# Nanobody design against Cyanophora acyl carrier protein

Target, acyl carrier protein from Cyanophora: MSLSEQAILEQDKNIVSNIVQDILCEQISIEKTELNLDLYIYEDLKIDSLDLVEIIKQIEEKFDIKIDDSKILYMNTLEEFIDFTLQTIYMKHGFEYLQNKQF

Starting binder, a nanobody (VHH): QVQLQESGGGLVQAGGSLRLSCAASGSDFIILSVGWYRQAPGKQRELVAHSTSRGRTRYADSVKGRFTISRDNAKNTVYLQMNSLKPEDTAVYYCNALAALSEYGAGLYWGQGTQVTVSS

Modelled complex:
Amino acid sequence: MSLSEQAILEQDKNIVSNIVQDILCEQISIEKTELNLDLYIYEDLKIDSLDLVEIIKQIEEKFDIKIDDSKILYMNTLEEFIDFTLQTIYMKHGFEYLQNKQF
Amino acid sequence: QVQLQESGGGLVQAGGSLRLSCAASGSDFIILSVGWYRQAPGKQRELVAHSTSRGRTRYADSVKGRFTISRDNAKNTVYLQMNSLKPEDTAVYYCNALAALSEYGAGLYWGQGTQVTVSS
């Protein structure tokens, strides 16, 4: 992986991370300063199934994707959730989507 | 692609110990996070132990103090040390891993499972 590819991947992950964190904070009424990438979504944030469905729906609408329910349930930390979302975006829209679209 | 293969399961008496291994193989990958899950007949698969890419660990309440997840990055192998085993630990144990590939992003991979049976 070239240096420019690494820089693009880092930028893309930051875009997705910021948006996912904004959606989380709005849905469960917490401040971004309470989040870090190692937090366990279900155990530390105590997100129930209704919150999760709404969070996933908002992510899907924001990025025009469909998140595979059978796999997302095995994402334990915020970072894993973000990484899986990024992979889902790349699979549907390709690697240039996040750089080309304003968020 | 990444392949995961569990080993080390078997029959053990209550109070005994087992060490499960999960070997990762493939090309152009880095293991980010790893988990051990178990599934008893008629039950849903449940998280037993998890280790993040930064080394934070979490355990199911039922196994805390008895089980330890670890990894050997040189061997691309994840371990579950299971001590003080109980009959209720009887299940098929699966490892999974979130791995970064040469393609951008990360993939979730599962092993085939290894049976652990704890006799009373």

## The site

The target presents an acidic surface, with D38, D44, E79 and E80 among the aromatic and polar residues Y40, Y74 and N76. The binder's CDR2 covers much of it, while CDR1 meets E80 and CDR3 extends over the target's M75, Q87 and Y90.

All structures and binding outcomes here come from computation, not measurement. Residues are numbered sequentially along each chain, without an antibody numbering scheme. Mutations are always in the binder, and each candidate is built on and compared with the incumbent, the best design so far.

## CDR2 at target Y40

Predicted affinity annotation (H50Y+Y104R): a large decline from the incumbent. In CDR2, H50 hydrogen-bonds to the target's Y40 and E80 and packs against Y40 and N76, while Y104 in CDR3 rests on target Y90. The candidate yields no reliable complex, so its contacts are unknown and neither mutation can be singled out.

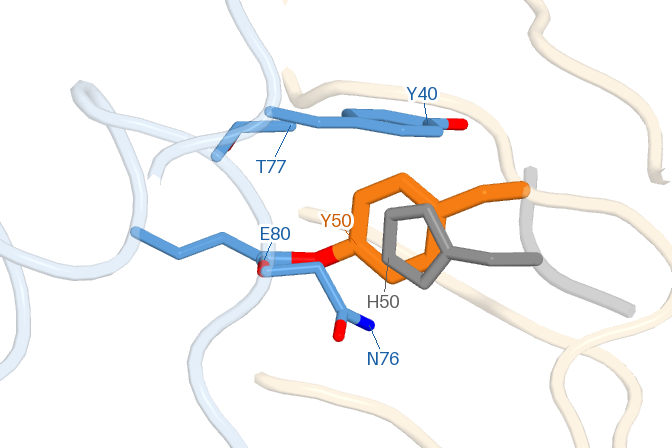
H50Y beside target Y40, N76, T77 and E80, with the old side chain in gray, the new one in orange and target residues in blue. In every panel, a dashed line is a polar contact in that particular model; the text goes by what most predictions agree on, which may be fewer bonds.

After H50F+R56K, the binder is expected to lose much of the incumbent's affinity. R56, also in CDR2, lies against the target's D38 and Y40, bonds to the D38 backbone and forms a salt bridge with D44. Phenylalanine cannot make histidine's hydrogen bonds, and lysine offers fewer bonding directions than arginine. Either could matter, but no dependable pose emerges.

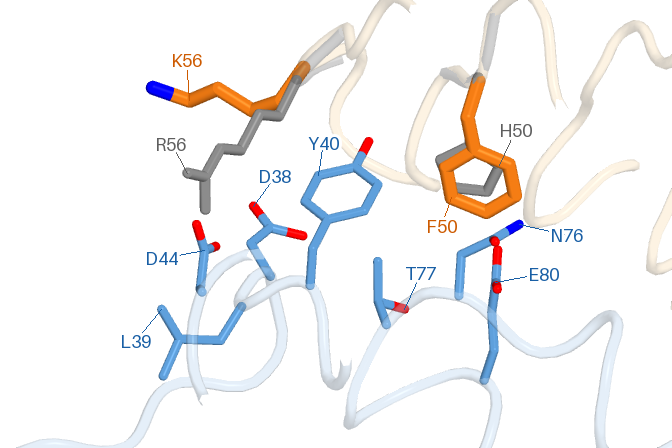
H50F+R56K laid onto the earlier design's pose, with target D38, Y40, D44 and E80.

## CDR3 at target Q87

In this model, A106H appears to leave the binder worse at binding the target. A106 hydrogen-bonds to target Q87 through its backbone. Histidine keeps that bond and adds packing on D83, but the binder's R54 loses its salt bridges to the target's D38 and E79 and its contact with L37. The ring may shift the binder at CDR2's expense.

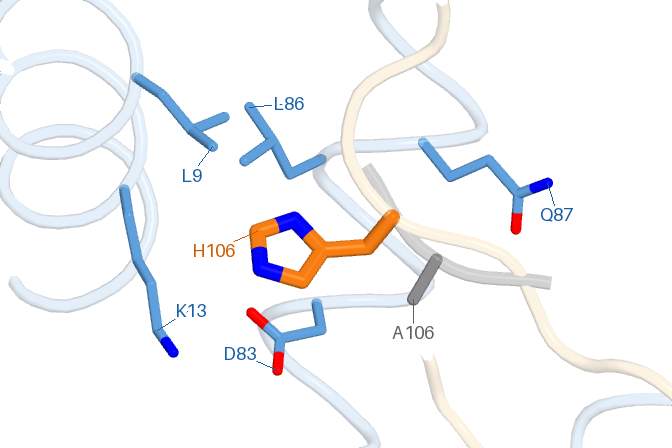
A106H with target L9, K13, D83, L86 and Q87.

According to the prediction, A106V makes the binder better at holding the target. Valine also keeps the Q87 bond and packs on target D83, this time without costing R54 its contacts. Binder S33 and Y104 stop packing on E80 and Y90, respectively, yet a compact branched side chain seems to suit the space. The incumbent now carries A106V.

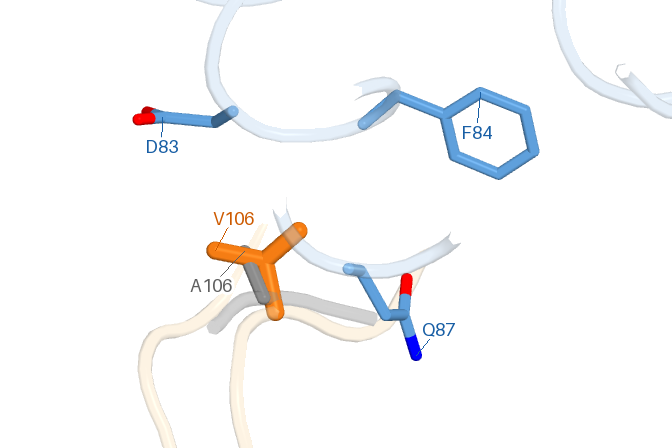
A106V with target D83, F84 and Q87.

## CDR1 and CDR2 along the acidic patch

Relative to the incumbent, S33H is predicted to make a much poorer binder. S33 in CDR1 hydrogen-bonds to target E80. Histidine keeps the bond and packs against E80, but binder T52 loses its hold on the target's D38 and Y40. The extra bulk probably displaces neighboring CDR2.

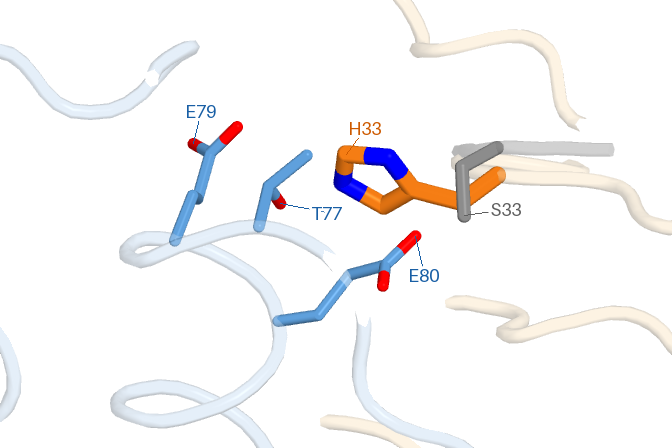
S33H with target T77, E79 and E80.

Predicted affinity annotation (S53T): no real departure from the incumbent. S53 in CDR2 hydrogen-bonds to target E79, which threonine only grazes. That bond appears to contribute little.

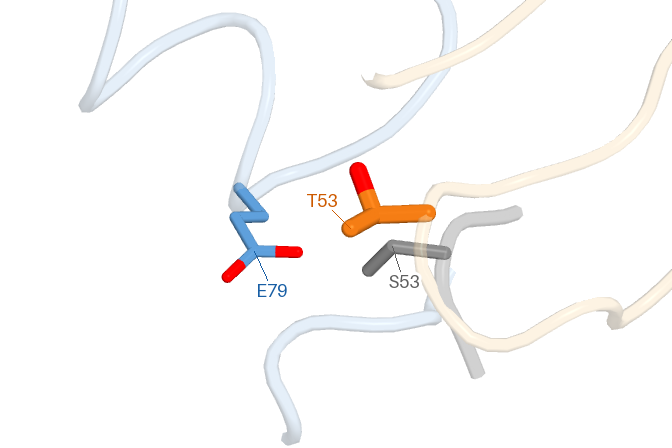
S53T with target E79.

After R58N, the binder should show about the same affinity as the incumbent. R58, which bridged to target D44 in the starting design, now lies against Y40 and E43. Asparagine preserves both contacts and hydrogen-bonds to E43, so a positive charge seems unnecessary in this part of CDR2.

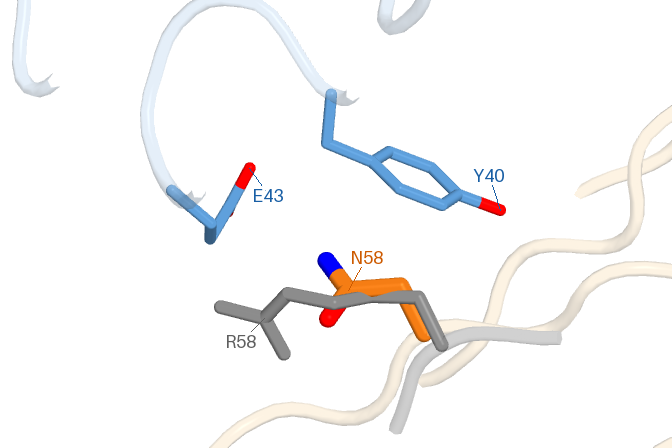
R58N with target Y40 and E43.

In this model, H50N appears to weaken binding. Asparagine stays packed on and bonded to target Y40 but gives up the E80 bond and the N76 packing. Binder Y37 and S53 also lose their bonds to the target's N76 and E79, although Y104 gains packing on L9 and Y90. The smaller amide apparently cannot span Y40 and E80 as histidine does.

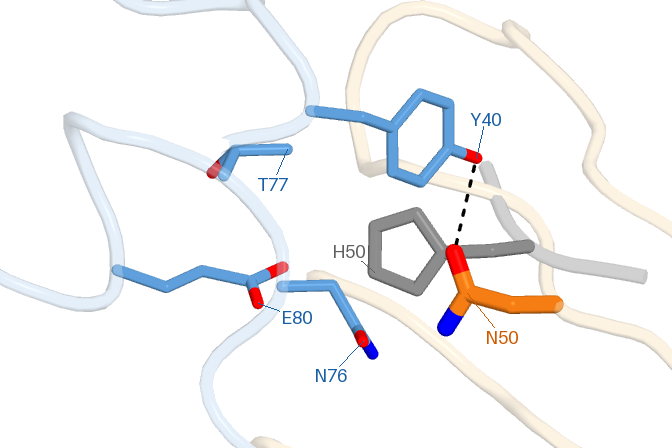
H50N with target Y40, N76, T77 and E80.

According to the prediction, R58K leaves the binder no better or worse at holding the target. Lysine lies against the target's Y40 and E43 just as arginine does, which again suggests a tolerant position.

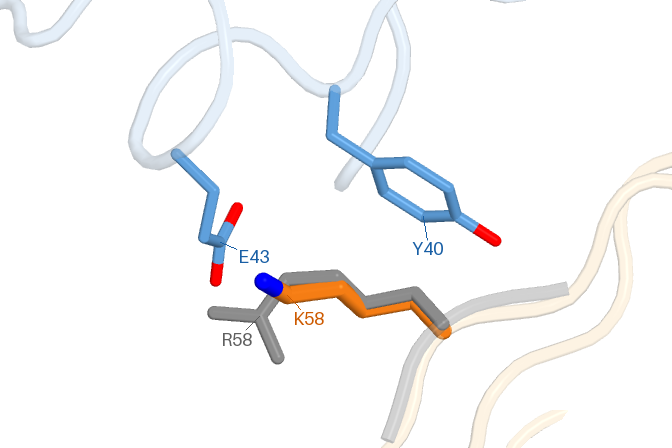
R58K with target Y40 and E43.

Relative to the incumbent, S33R+H50K makes a far poorer binder in the model. Both original residues hydrogen-bond to target E80. Positive charges might seem natural partners for it, but no convincing complex is found. The long side chains may not fit, though their separate effects cannot be read from this pair.

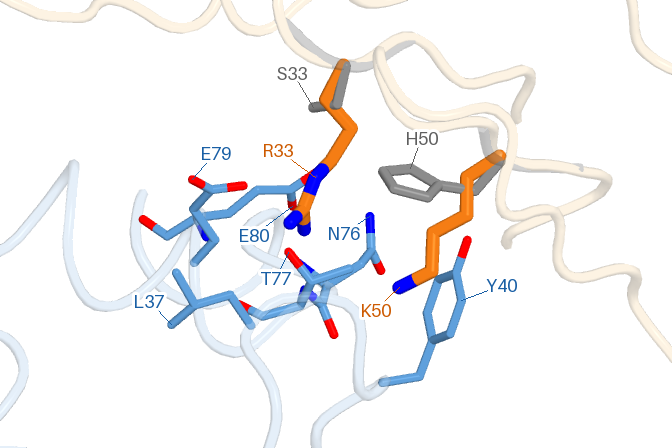
S33R+H50K laid onto the earlier design's pose, with target Y40, N76, E79 and E80.

Predicted affinity annotation (T52Q): essentially level with the incumbent. T52 in CDR2 bonds to target D38 and packs on D38, Y40 and T77. Glutamine keeps the packing and bonds to Y40 and the D38 backbone. Meanwhile binder S53 loses its E79 bond and R54 its D38 packing, so gains and losses may cancel.

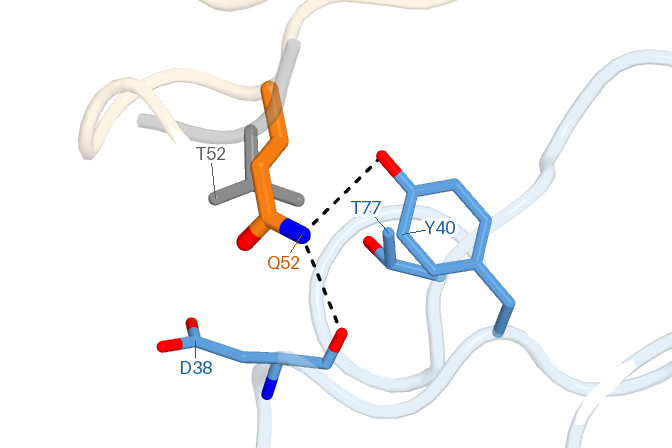
T52Q with target D38, Y40 and T77.

## CDR3 at the target's helices, and the residues around E80

After L101I, the binder is expected to match the incumbent in affinity. L101 in CDR3 only brushes target M1, and isoleucine makes no lasting contact, so little is at stake.

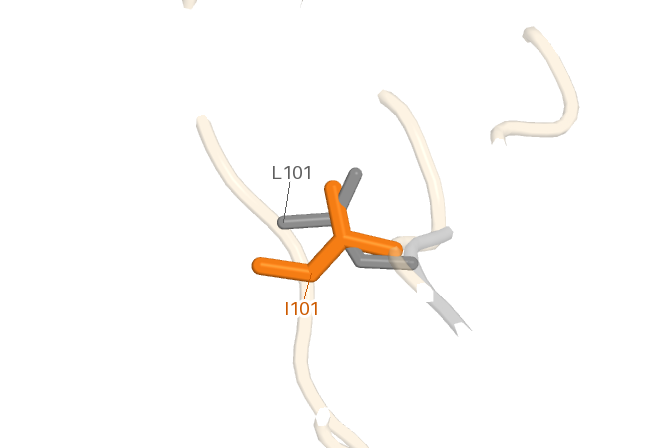
L101I, with no target residue close enough to be drawn.

In this model, S33R alone appears to leave the binder far worse at binding the target. Serine's small hydroxyl bonds to target E80, whereas the arginine candidate has no trustworthy pose. Together with S33H, this suggests that space at position 33 matters more than complementary charge. It also means that the S33R+H50K result says little about H50K.

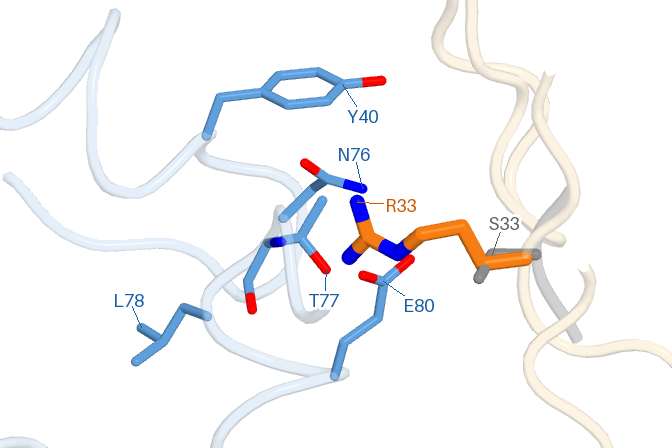
S33R laid onto the earlier design's pose, with target Y40, N76, T77, L78 and E80.

According to the prediction, L98F+E103G makes the binder much better at holding the target. In CDR3, L98 packs on the target's M75 and E80, and phenylalanine extends that contact to D83 and F84. E103 only skims target F95, whereas glycine bonds to E5 through its backbone. Losing the glutamate may ease repulsion from the acidic target and let the loop bend closer.

Binder D28 also packs on target M1 and bonds to its backbone, despite coming near the like-charged E5. Binder V106 loses its Q87 bond and L108 its M75 contact. The credit cannot be divided between the mutations, and both join A106V in the new incumbent.

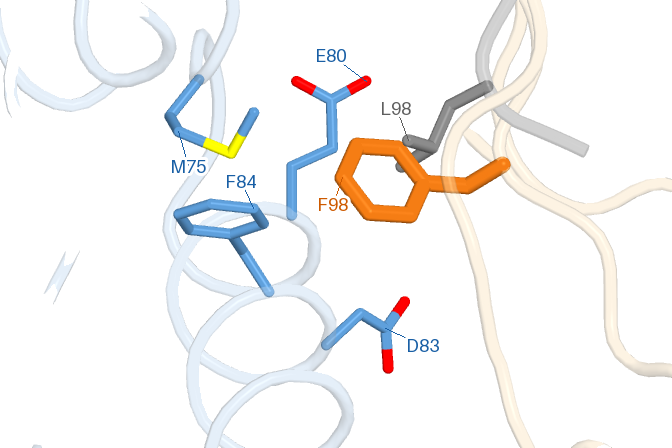
L98F with target M75, E80, D83 and F84.

## The CDR2 edge and CDR3

Relative to this incumbent, R58N is predicted to make an equivalent binder. Here R58 packs on the target's Y40 and E43 and forms a salt bridge with E43. Asparagine keeps the Y40 packing and meets E43 with a hydrogen bond, which seems to serve equally well.

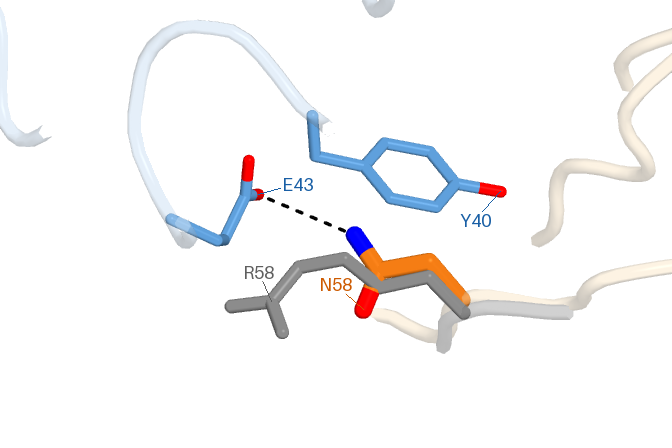
R58N with target Y40 and E43.

Predicted affinity annotation (H50M+T57W): a steep decline from the incumbent. H50 bonds to the target's Y40 and E80 and packs on both and on N76, while T57 in CDR2 is only marginally in contact with Y40. Methionine cannot replace those bonds and tryptophan adds considerable bulk, but without a credible pose the cause stays unresolved.

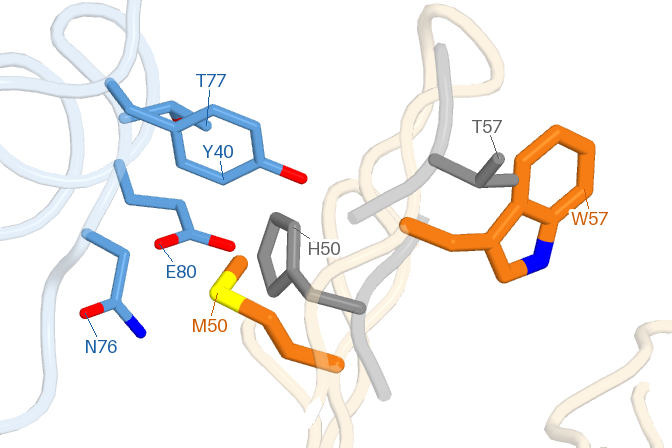
H50M+T57W with target Y40, N76, T77 and E80.

After Y104T, the binder is expected to stay on a par with the incumbent. Y104 now makes only glancing contact with target F95, as threonine does with Y90 and F95. Binder R54 loses its packing on target L37 at no evident cost. The ring at 104 seems dispensable in this background.

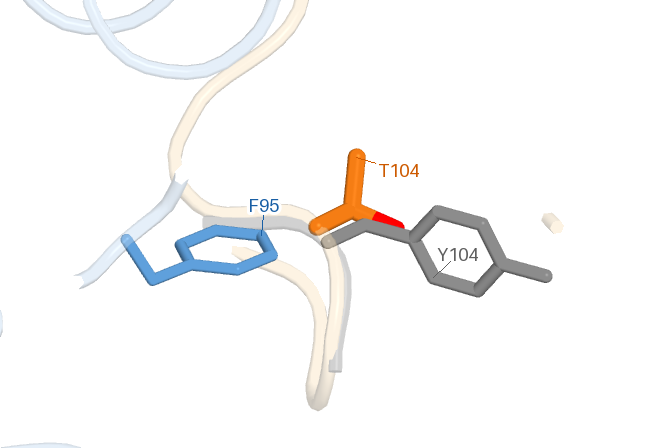
Y104T with target F95.

In this model, F98W appears to leave the binder better at binding the target. Tryptophan keeps phenylalanine's packing on the target's M75, E80, D83 and F84 and also reaches Q87. The larger ring system probably covers more of this helical surface, and the mutation is carried forward.

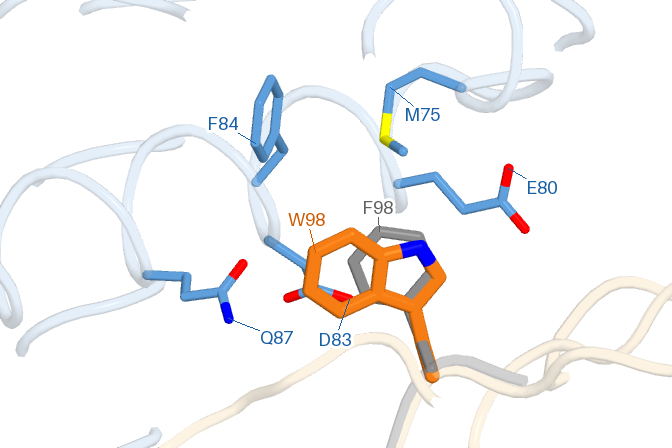
F98W with target M75, E80, D83, F84 and Q87.

## What the target wants

The best design overall carries L98W+E103G+A106V. It has a confidently modelled interface and is predicted to bind far better than the starting nanobody.

Final sequence: QVQLQESGGGLVQAGGSLRLSCAASGSDFIILSVGWYRQAPGKQRELVAHSTSRGRTRYADSVKGRFTISRDNAKNTVYLQMNSLKPEDTAVYYCNAWAALSGYGVGLYWGQGTQVTVSS

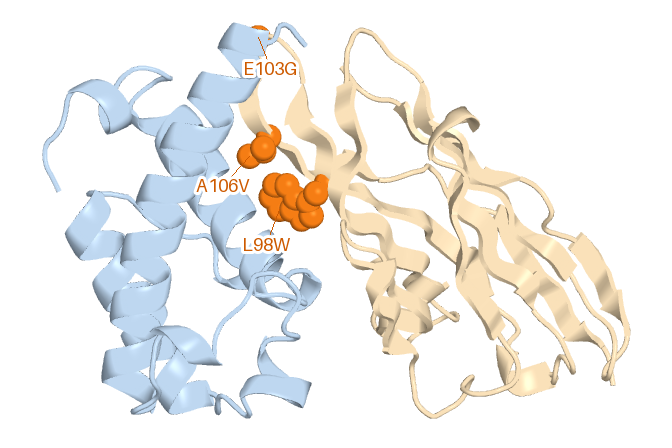
The final complex, with the target in pale blue, the binder in pale orange and side chains that differ from the start as orange spheres.

In CDR3, the predictions favor a large aromatic at 98, with tryptophan ahead of phenylalanine, to cover the target's M75, E80, D83, F84 and Q87. At 106 they favor compact, hydrophobic valine over alanine or histidine, ultimately packed against target L9, D83, L86 and Q87. Glycine at 103 brings the backbone to target E5, though its benefit is seen only together with L98F.

Around target E80, they favor keeping a small serine at 33 and a histidine at 50 that bonds to both Y40 and E80. Binder R54 and R56 supply salt bridges to the target's D38, E79 and D44, and framework Y37 and W110 pack on Y74, although none of these is tested alone. Positions 52, 53, 58, 101 and 104 tolerate the single mutations tried, without a predicted gain.

The changes to avoid are added bulk at 33, even with a complementary charge, and histidine at 106. Replacing H50 also looks risky, since every candidate lacking it is predicted to bind worse, though only H50N isolates that position.